# Shaping a nanobody against an EscE/YscE/SsaE family co-chaperone

Our target was a type III secretion needle protein co-chaperone of the EscE/YscE/SsaE family, from Gammaproteobacteria: MARTERSFTSEIPDMTDVNDEPWFSTQQQLIDDERGVERDALLQKLADSARSVKRQMDAGVTPGEFARLDKLRLGLEAATDVVASVWRRHHPA

Our starting nanobody was this: QVQLVETGGGLVQPGGSLRLSCTASGFTVELYEMTWYRQAPGKQRELVAVIKALFGSTNYTDSVRGRFTISRDNTKNMVYLQMNSLKPEDTAVYYCNVPDLGSWGQGTQVTVSS

A model of the two together, with the target as the first chain:
């Protein structure tokens, strides 16, 4: 029975770390975005989602659905802060 | 390219009302948190009101809560500060600001005096 060195890769996950997460790709877009065009495009997508959430909340929903929508609202607000902050960090005035 | 222009200041008697306007260009106000600050003579600039990006949640410093209302008009790309029940202590230059872009307007003077 032959042994191989690849049998212990589960204990060294950082050697196989692949940075292909959607967040990493978005961060690189913001780094390369000198004029703020991608920044505002991403923020506009978040705004479109926010309008949909707001329409659902305004239509009258169960307390459980309201709680879910409220968490999504908070998530969308946090995402706008992250997009703006990442962009400004890499494009100082 | 980012510019903010405040208008609507003036002289008003105690108990009166004013509405300040902030015209924004070079960015879309809906996408950013917008703030109003004020600076009275000899004092530091202080936060007055905030409107959050997207959903437009608002918050206020305690001294103006219940008297002032921040709002925005996304179709005109404008932010407002409705000031009711004005007091002499509200006398200041009022500034519109977009913190995440580091931009300020030139300010508009509000004077509350008998």

The site lay on target helices, along the stretches from Arg39 to Lys54 and from Arg73 to Arg88. It offered nonpolar residues, including Leu43, Leu46, Ala50, Val53 and Leu76, alongside acidic Asp40, Glu77 and Asp81 and several arginines. Numbering runs sequentially along each chain and follows no antibody scheme.

However believable they look, all these structures and binding effects were predicted, not measured. A script chose the replacements, and each candidate was compared with the parent sequence, meaning the best design up to that point.

## p.Tyr32Lys and p.Ala53Tyr

Let us begin with binder Tyr32, in CDR1, which hydrogen-bonded to target Arg39 and Asp40 and rested against Arg39 and Leu43. Ala53, in CDR2, only grazed target Glu77 and Thr80. With lysine and tyrosine in their places, the candidate ranked worse and was dropped. It could not be placed reliably on the target, so lost tyrosine contacts and crowding at position 53 remained guesses.

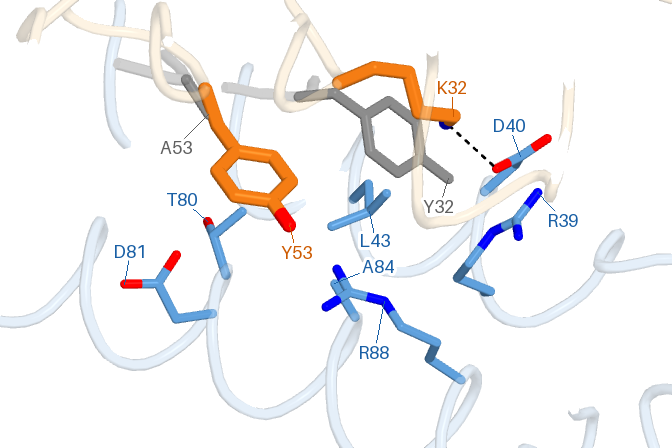
Here are p.Tyr32Lys and p.Ala53Tyr near target Arg39, Asp40, Leu43 and Thr80, with old side chains gray, new ones orange and target residues blue. The close-ups each come from a single predicted structure, whose polar contacts are dashed; the text follows the consensus of the predictions, so the two can differ.

## p.Phe55Arg

Binder Phe55, in CDR2, nestled among target Ala50, Val53, Arg73, Leu76 and Glu77. When it became arginine, computed binding went down sharply, and the parent sequence stood. No trustworthy pose emerged. Presumably a charged side chain was a poor substitute for a ring against largely nonpolar surface, especially beside Arg73.

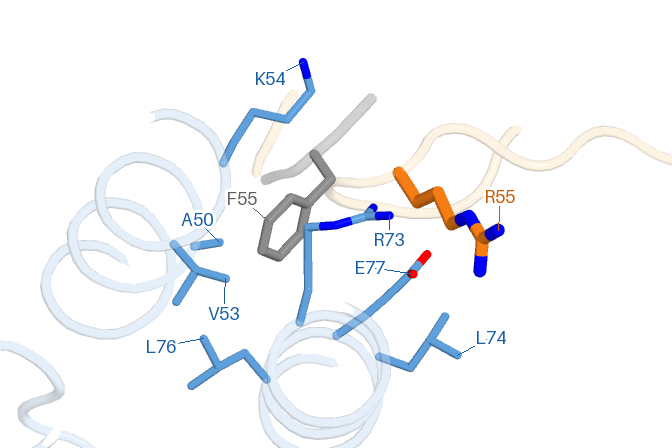
The p.Phe55Arg replacement is shown among target Ala50, Val53, Arg73, Leu76 and Glu77.

## p.Leu54Arg and p.Gly102Met

Next door, binder Leu54 lay against target Leu46, Ala47, Ala50, Leu76 and Thr80, while Gly102, in CDR3, brushed target Arg88. The candidate with arginine and methionine was far inferior by the score and was set aside. Its placement was uncertain. Burying a charge in the leucine's nonpolar niche seemed the likelier problem, although the replacements were not separated.

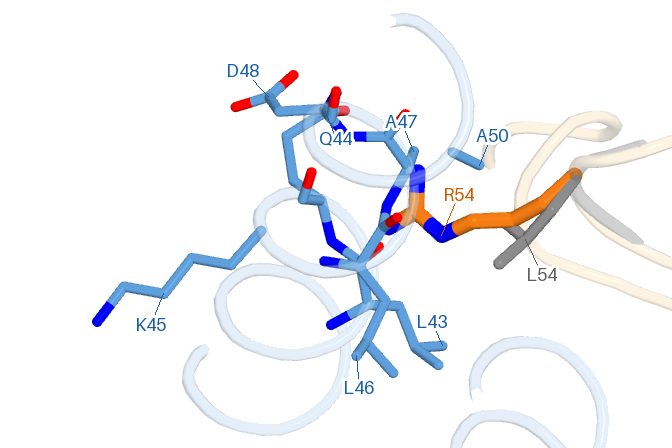
The p.Leu54Arg variant is laid onto the earlier design's pose, near target Leu43, Leu46, Ala47 and Ala50.

## p.Glu33Lys

What about a residue with no consistent target contact? Binder Glu33, in CDR1, was one, and lysine reversed its charge. Computed binding went up, and this became the parent sequence.

Lys33 formed a salt bridge with target Asp81, and binder Lys52, originally paired with Asp81, gained one with target Glu77. Exchanging an acid for a base probably suited this acidic part of the helix.

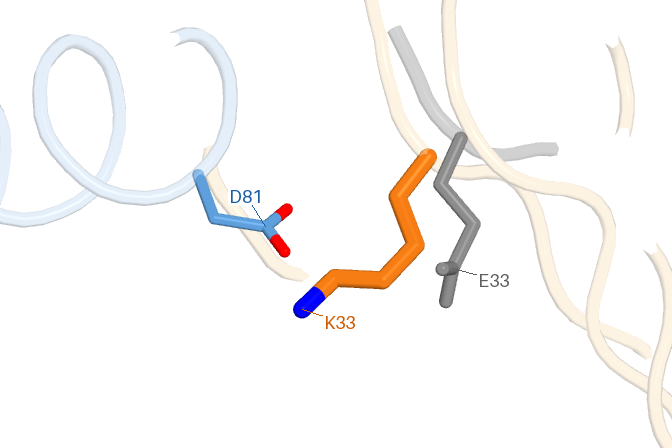
The p.Glu33Lys replacement appears beside target Asp81.

## p.Asp100Asn and p.Gly102Glu

In CDR3, binder Asp100 touched target Ala84 but sat near the like charge of Asp81, and Gly102 scarcely reached target Arg88. With asparagine and glutamate, the candidate ranked better, and both replacements were carried forward.

Asn100 kept the Ala84 contact and hydrogen-bonded to Asp81, while Glu102 lay along Arg88 in a salt bridge. Relief of repulsion, the new charge pair or both could have supplied the gain.

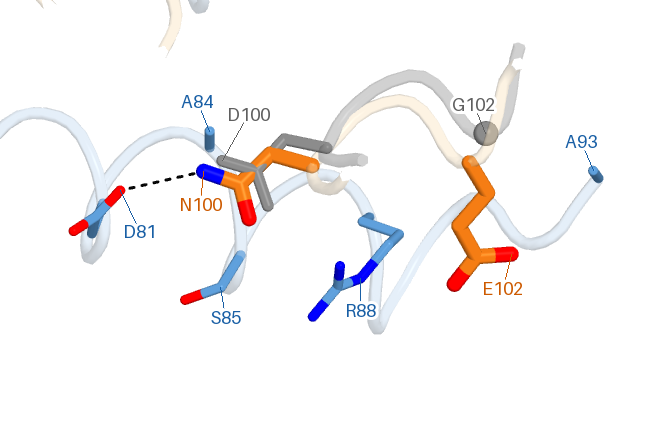
Both p.Asp100Asn and p.Gly102Glu are drawn with target Asp81, Ala84 and Arg88.

## p.Lys52Tyr and p.Leu101Ala

Binder Lys52 now held its salt bridge with target Glu77, whereas Leu101 only skimmed target Arg39 and Trp87. Changing them to tyrosine and alanine sent computed binding far down, and neither was kept.

Tyr52 hardly met Glu77, and Ala101 merely grazed Arg88. The hydrogen bonds from binder Tyr32 to Asp40 and from Asn100 to Asp81 also vanished, suggesting a disturbance beyond the lost salt bridge.

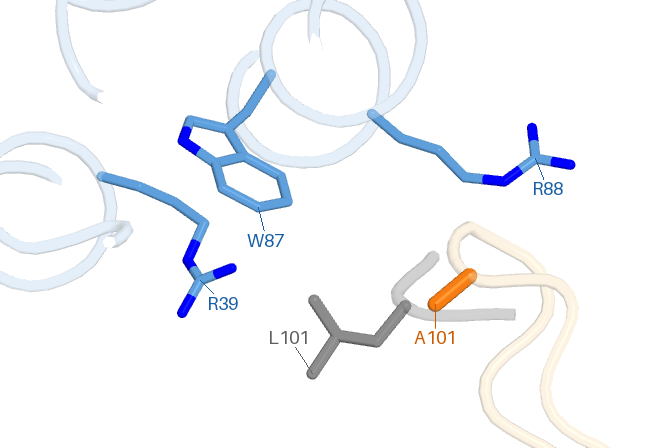
This view shows p.Leu101Ala with target Arg39, Trp87 and Arg88.

## p.Tyr32Asp and p.Phe55Met

Here two binder aromatics changed together. Tyr32 bonded to target Arg39 and Asp40 and leaned on Arg39, Leu43 and, by now, Ala84. Phe55 occupied the patch around target Val53 and Leu76. The candidate ranked far worse and was discarded. Without a dependable pose, we could only suspect that aspartate and methionine failed to reproduce the packing of the rings.

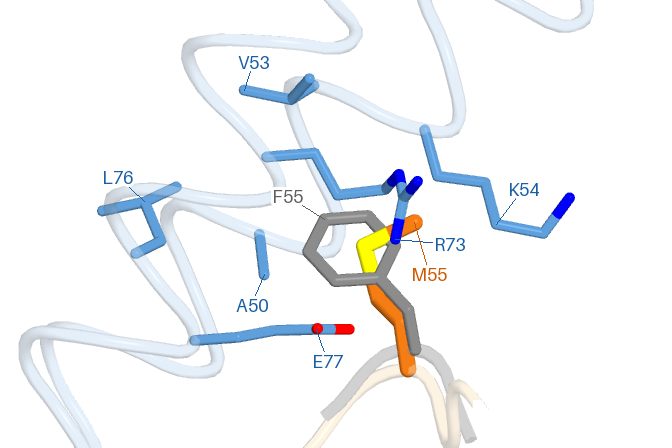
The p.Phe55Met replacement is seen among target Ala50, Val53, Arg73 and Leu76.

## p.Tyr32Arg and p.Leu101Met

Binder Tyr32, still bonded to target Arg39 and Asp40, became arginine, and Leu101, lightly touching target Arg39 and Trp87, became methionine. By the score, this candidate was greatly inferior, so the parent sequence stayed.

Arg32 put a positive charge near Arg39, a plausible source of repulsion. Met101 made a backbone hydrogen bond to Arg88, but binder Lys52 traded its Glu77 salt bridge for simple packing, and Asn100 lost its bond to Asp81.

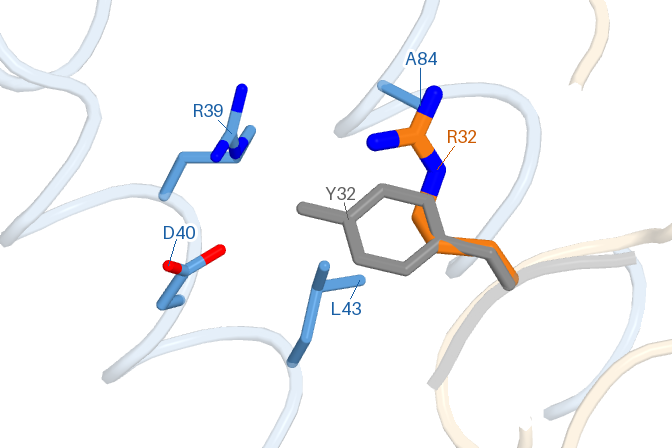
Target Arg39, Asp40, Leu43 and Ala84 surround p.Tyr32Arg.

## p.Thr28Lys and p.Asn100Trp

Binder Thr28, in CDR1, had no regular partner, while Asn100 bonded to target Asp81 and touched Ala84. With lysine and tryptophan, the candidate was superior by the score and became the parent sequence.

Lys28 hydrogen-bonded to target Gln44. Trp100 retained a hydrogen bond to Asp81 and spread across Asp81, Ala84, Ser85 and Arg88. An indole offers both a donor and a broad surface, which probably helped, though Lys28 may have shared the credit.

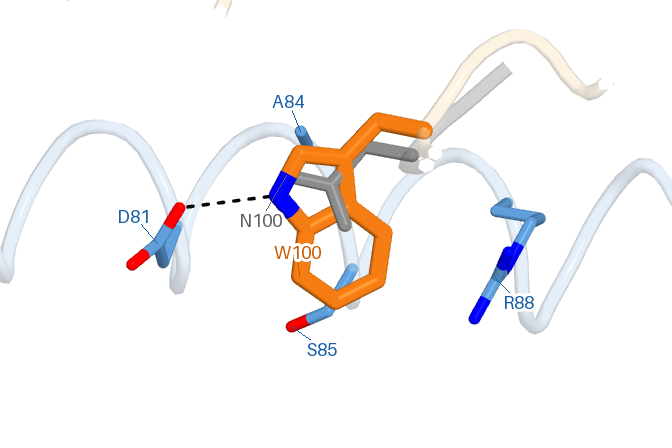
Here p.Asn100Trp appears with target Asp81, Ala84, Ser85 and Arg88.

## p.Leu31Asp

Binder Leu31, in CDR1, sat against target Leu43. On changing it to aspartate, computed binding went down steeply, and leucine stayed. The prediction gave no convincing arrangement of the complex. A carboxylate would likely have been costly against Leu43, with acidic target Asp40 nearby.

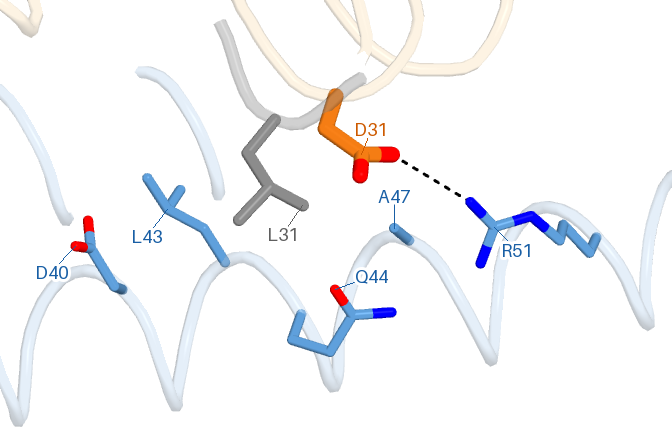
The p.Leu31Asp replacement is drawn near target Asp40, Leu43, Gln44 and Ala47.

## p.Ser57Trp and p.Pro99Asp

Binder Ser57, in CDR2, hydrogen-bonded to target Glu77, and Pro99, in CDR3, by then only brushed target Arg88. Tryptophan and aspartate at these positions ranked far worse and were not retained.

There were new contacts: Trp57 met target Arg73 and Leu74, Asp99 made a backbone hydrogen bond to Arg88, and Glu102 reached Ala93. But the serine's bond was gone, and binder Trp100 lost its hold on Asp81 and Ala84. Those losses apparently outweighed the additions.

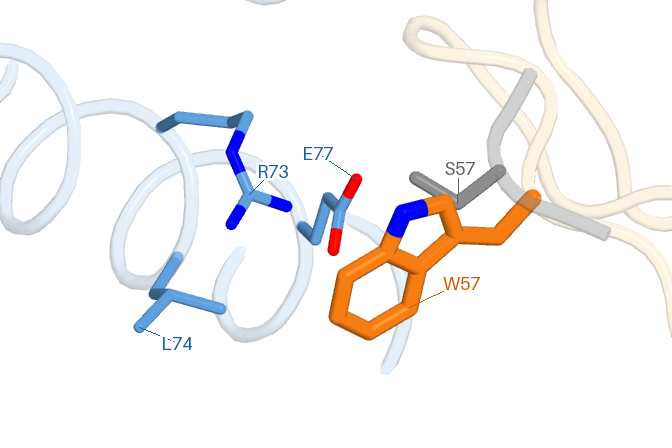
This view places p.Ser57Trp beside target Arg73, Leu74 and Glu77.

## p.Leu31Arg and p.Phe55Ile

Binder Leu31, against target Leu43, became arginine, while Phe55, against the patch around target Val53 and Leu76, became isoleucine. The candidate was far inferior by the score, leaving the parent sequence intact. Its pose was unresolved. Charge at position 31 may have been unwelcome again, or the branched isoleucine may have filled the ring's space poorly.

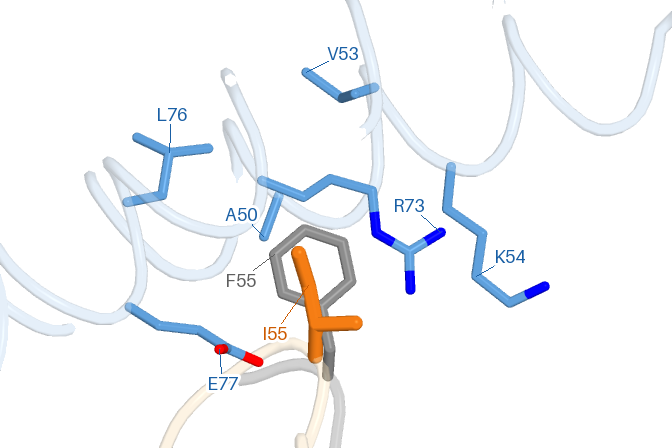
Target Ala50, Val53, Arg73 and Leu76 frame p.Phe55Ile.

## p.Leu31Ile and p.Ser57Gly

Now consider isoleucine for binder Leu31, the neighbour of target Leu43, together with glycine for Ser57, the partner of target Glu77. This candidate ranked about the same, and the parent sequence was retained.

Ile31 contacted both Leu43 and Asp40, while Gly57 had no lasting contact. Binder Glu30 gained packing against target Ala47, and Ala53 lost its packing against Thr80. Either both replacements were mild or their effects cancelled.

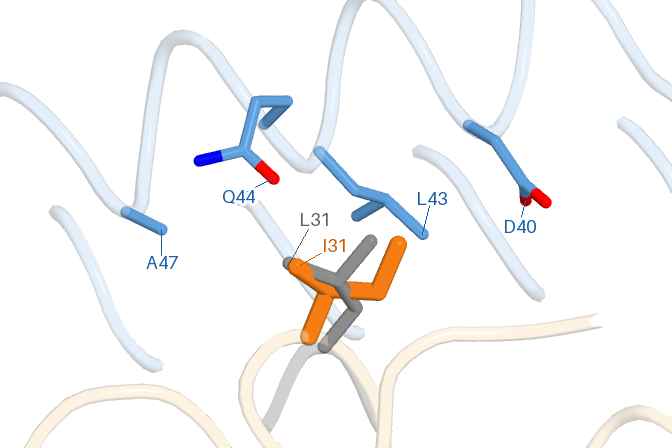
The p.Leu31Ile replacement is shown with target Asp40, Leu43, Gln44 and Ala47.

## p.Lys28His and p.Trp100Arg

Binder Lys28 bonded to target Gln44, and Trp100 covered target Asp81, Ala84, Ser85 and Arg88. With histidine and arginine, computed binding went down a long way, and both were rejected.

Arg100 formed a salt bridge with Asp81 and touched Ala84, but no longer covered Ser85 or Arg88. His28 found no stable partner, and binder Glu30 lost its salt bridge with target Arg51. Added packing by binder Tyr32 and Leu101 seemingly could not repay these losses.

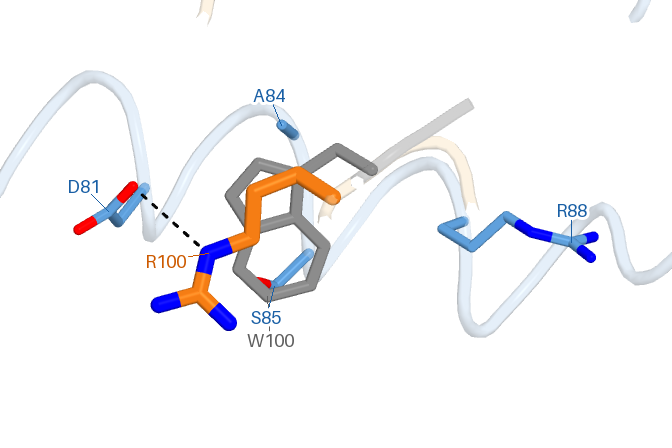
Here p.Trp100Arg is drawn against target Asp81, Ala84, Ser85 and Arg88.

## p.Ala53Asp

In this parent sequence, binder Ala53 was tucked against target Thr80. Aspartate there ranked far worse, so alanine remained.

Asp53 did hydrogen-bond to Thr80, and binder Leu31 and Trp100 gained contacts with target Gln44 and Thr80, respectively. However, Lys52 lost its Glu77 salt bridge, and Trp100 left Ser85 and Arg88. An extra acid near an acidic stretch probably shifted the interface unfavorably.

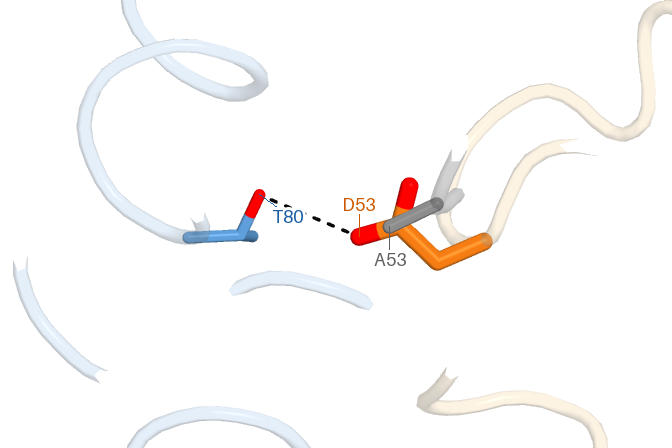
The p.Ala53Asp replacement appears next to target Thr80.

## p.Ser57Lys and p.Trp100Gln

Binder Ser57, bonded to target Glu77, became lysine, and Trp100, spanning the target helix from Asp81 to Arg88, became glutamine. The result was much inferior by the score and went no further.

Despite its complementary charge, Lys57 made no persistent contact. Gln100 kept the Asp81 hydrogen bond and Ala84 contact but covered less helix. Reduced packing and the missing serine bond may both have mattered.

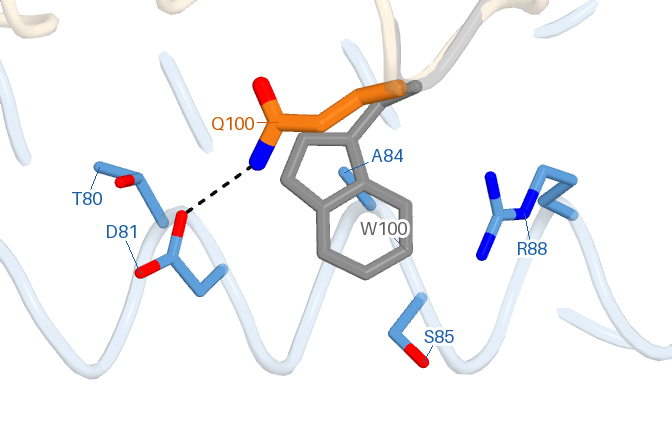
This view shows p.Trp100Gln with target Asp81, Ala84, Ser85 and Arg88.

## p.Trp100Asp and p.Glu102Gly

These replacements restored the starting residues in place of binder Trp100, which bonded to target Asp81 and covered the adjoining helix, and Glu102, which paired with target Arg88. Computed binding went down, and the parent sequence held.

Asp100 touched Ala84 but again faced the like charge of Asp81, and Gly102 hardly reached Arg88, which plausibly explained the decline. That it was milder than with arginine or glutamine at position 100 hinted that their companion replacements had also been costly.

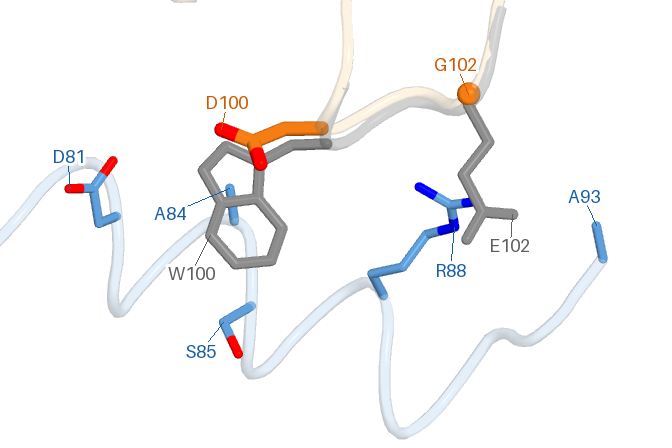
Both p.Trp100Asp and p.Glu102Gly appear with target Asp81, Ala84, Ser85 and Arg88.

## The design with p.Thr28Lys, p.Glu33Lys, p.Asp100Trp and p.Gly102Glu

The best design ranked far better than the start and had a confidently predicted interface: QVQLVETGGGLVQPGGSLRLSCTASGFKVELYKMTWYRQAPGKQRELVAVIKALFGSTNYTDSVRGRFTISRDNTKNMVYLQMNSLKPEDTAVYYCNVPWLESWGQGTQVTVSS

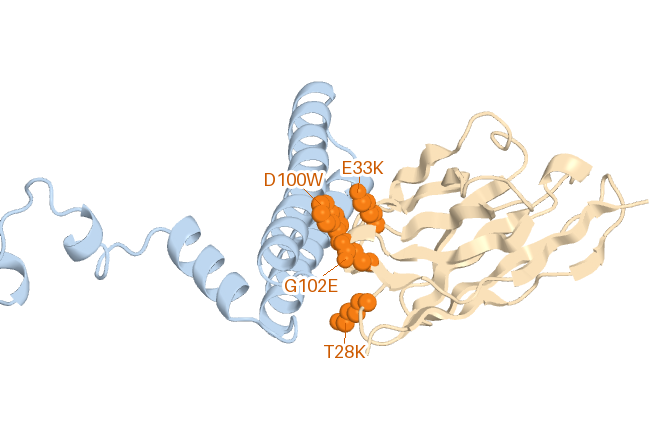
The whole final complex is shown with the target pale blue, the binder pale orange and side chains that differ from the start as orange spheres.

So what did this target want from a binder? The predictions favored a nonpolar core, with binder Leu54 and Phe55 against the surface around target Ala50 and Leu76, small Ala53 against Thr80, and leucine, or perhaps isoleucine, at position 31 against Leu43. Alongside it, they favored aromatics that could also hydrogen-bond: binder Tyr32 at target Arg39 and Asp40, and Trp100 along the helix from Asp81 to Arg88.

Around that core, they favored complementary polar partners, pairing binder Lys28 with target Gln44, Glu30 with Arg51, Lys52 and Ser57 with Glu77, and Glu102 with Arg88. Lysine was preferred to glutamate at binder position 33, although its Asp81 salt bridge was not among the final contacts.

The predictions disfavored candidates with charges at binder positions 31, 32, 53, 54 or 55, and those that gave up the rings at 32, 55 or 100, though much of that evidence came from paired replacements. And a new hydrogen bond or salt bridge was no guarantee of better computed binding when established contacts were lost along the way.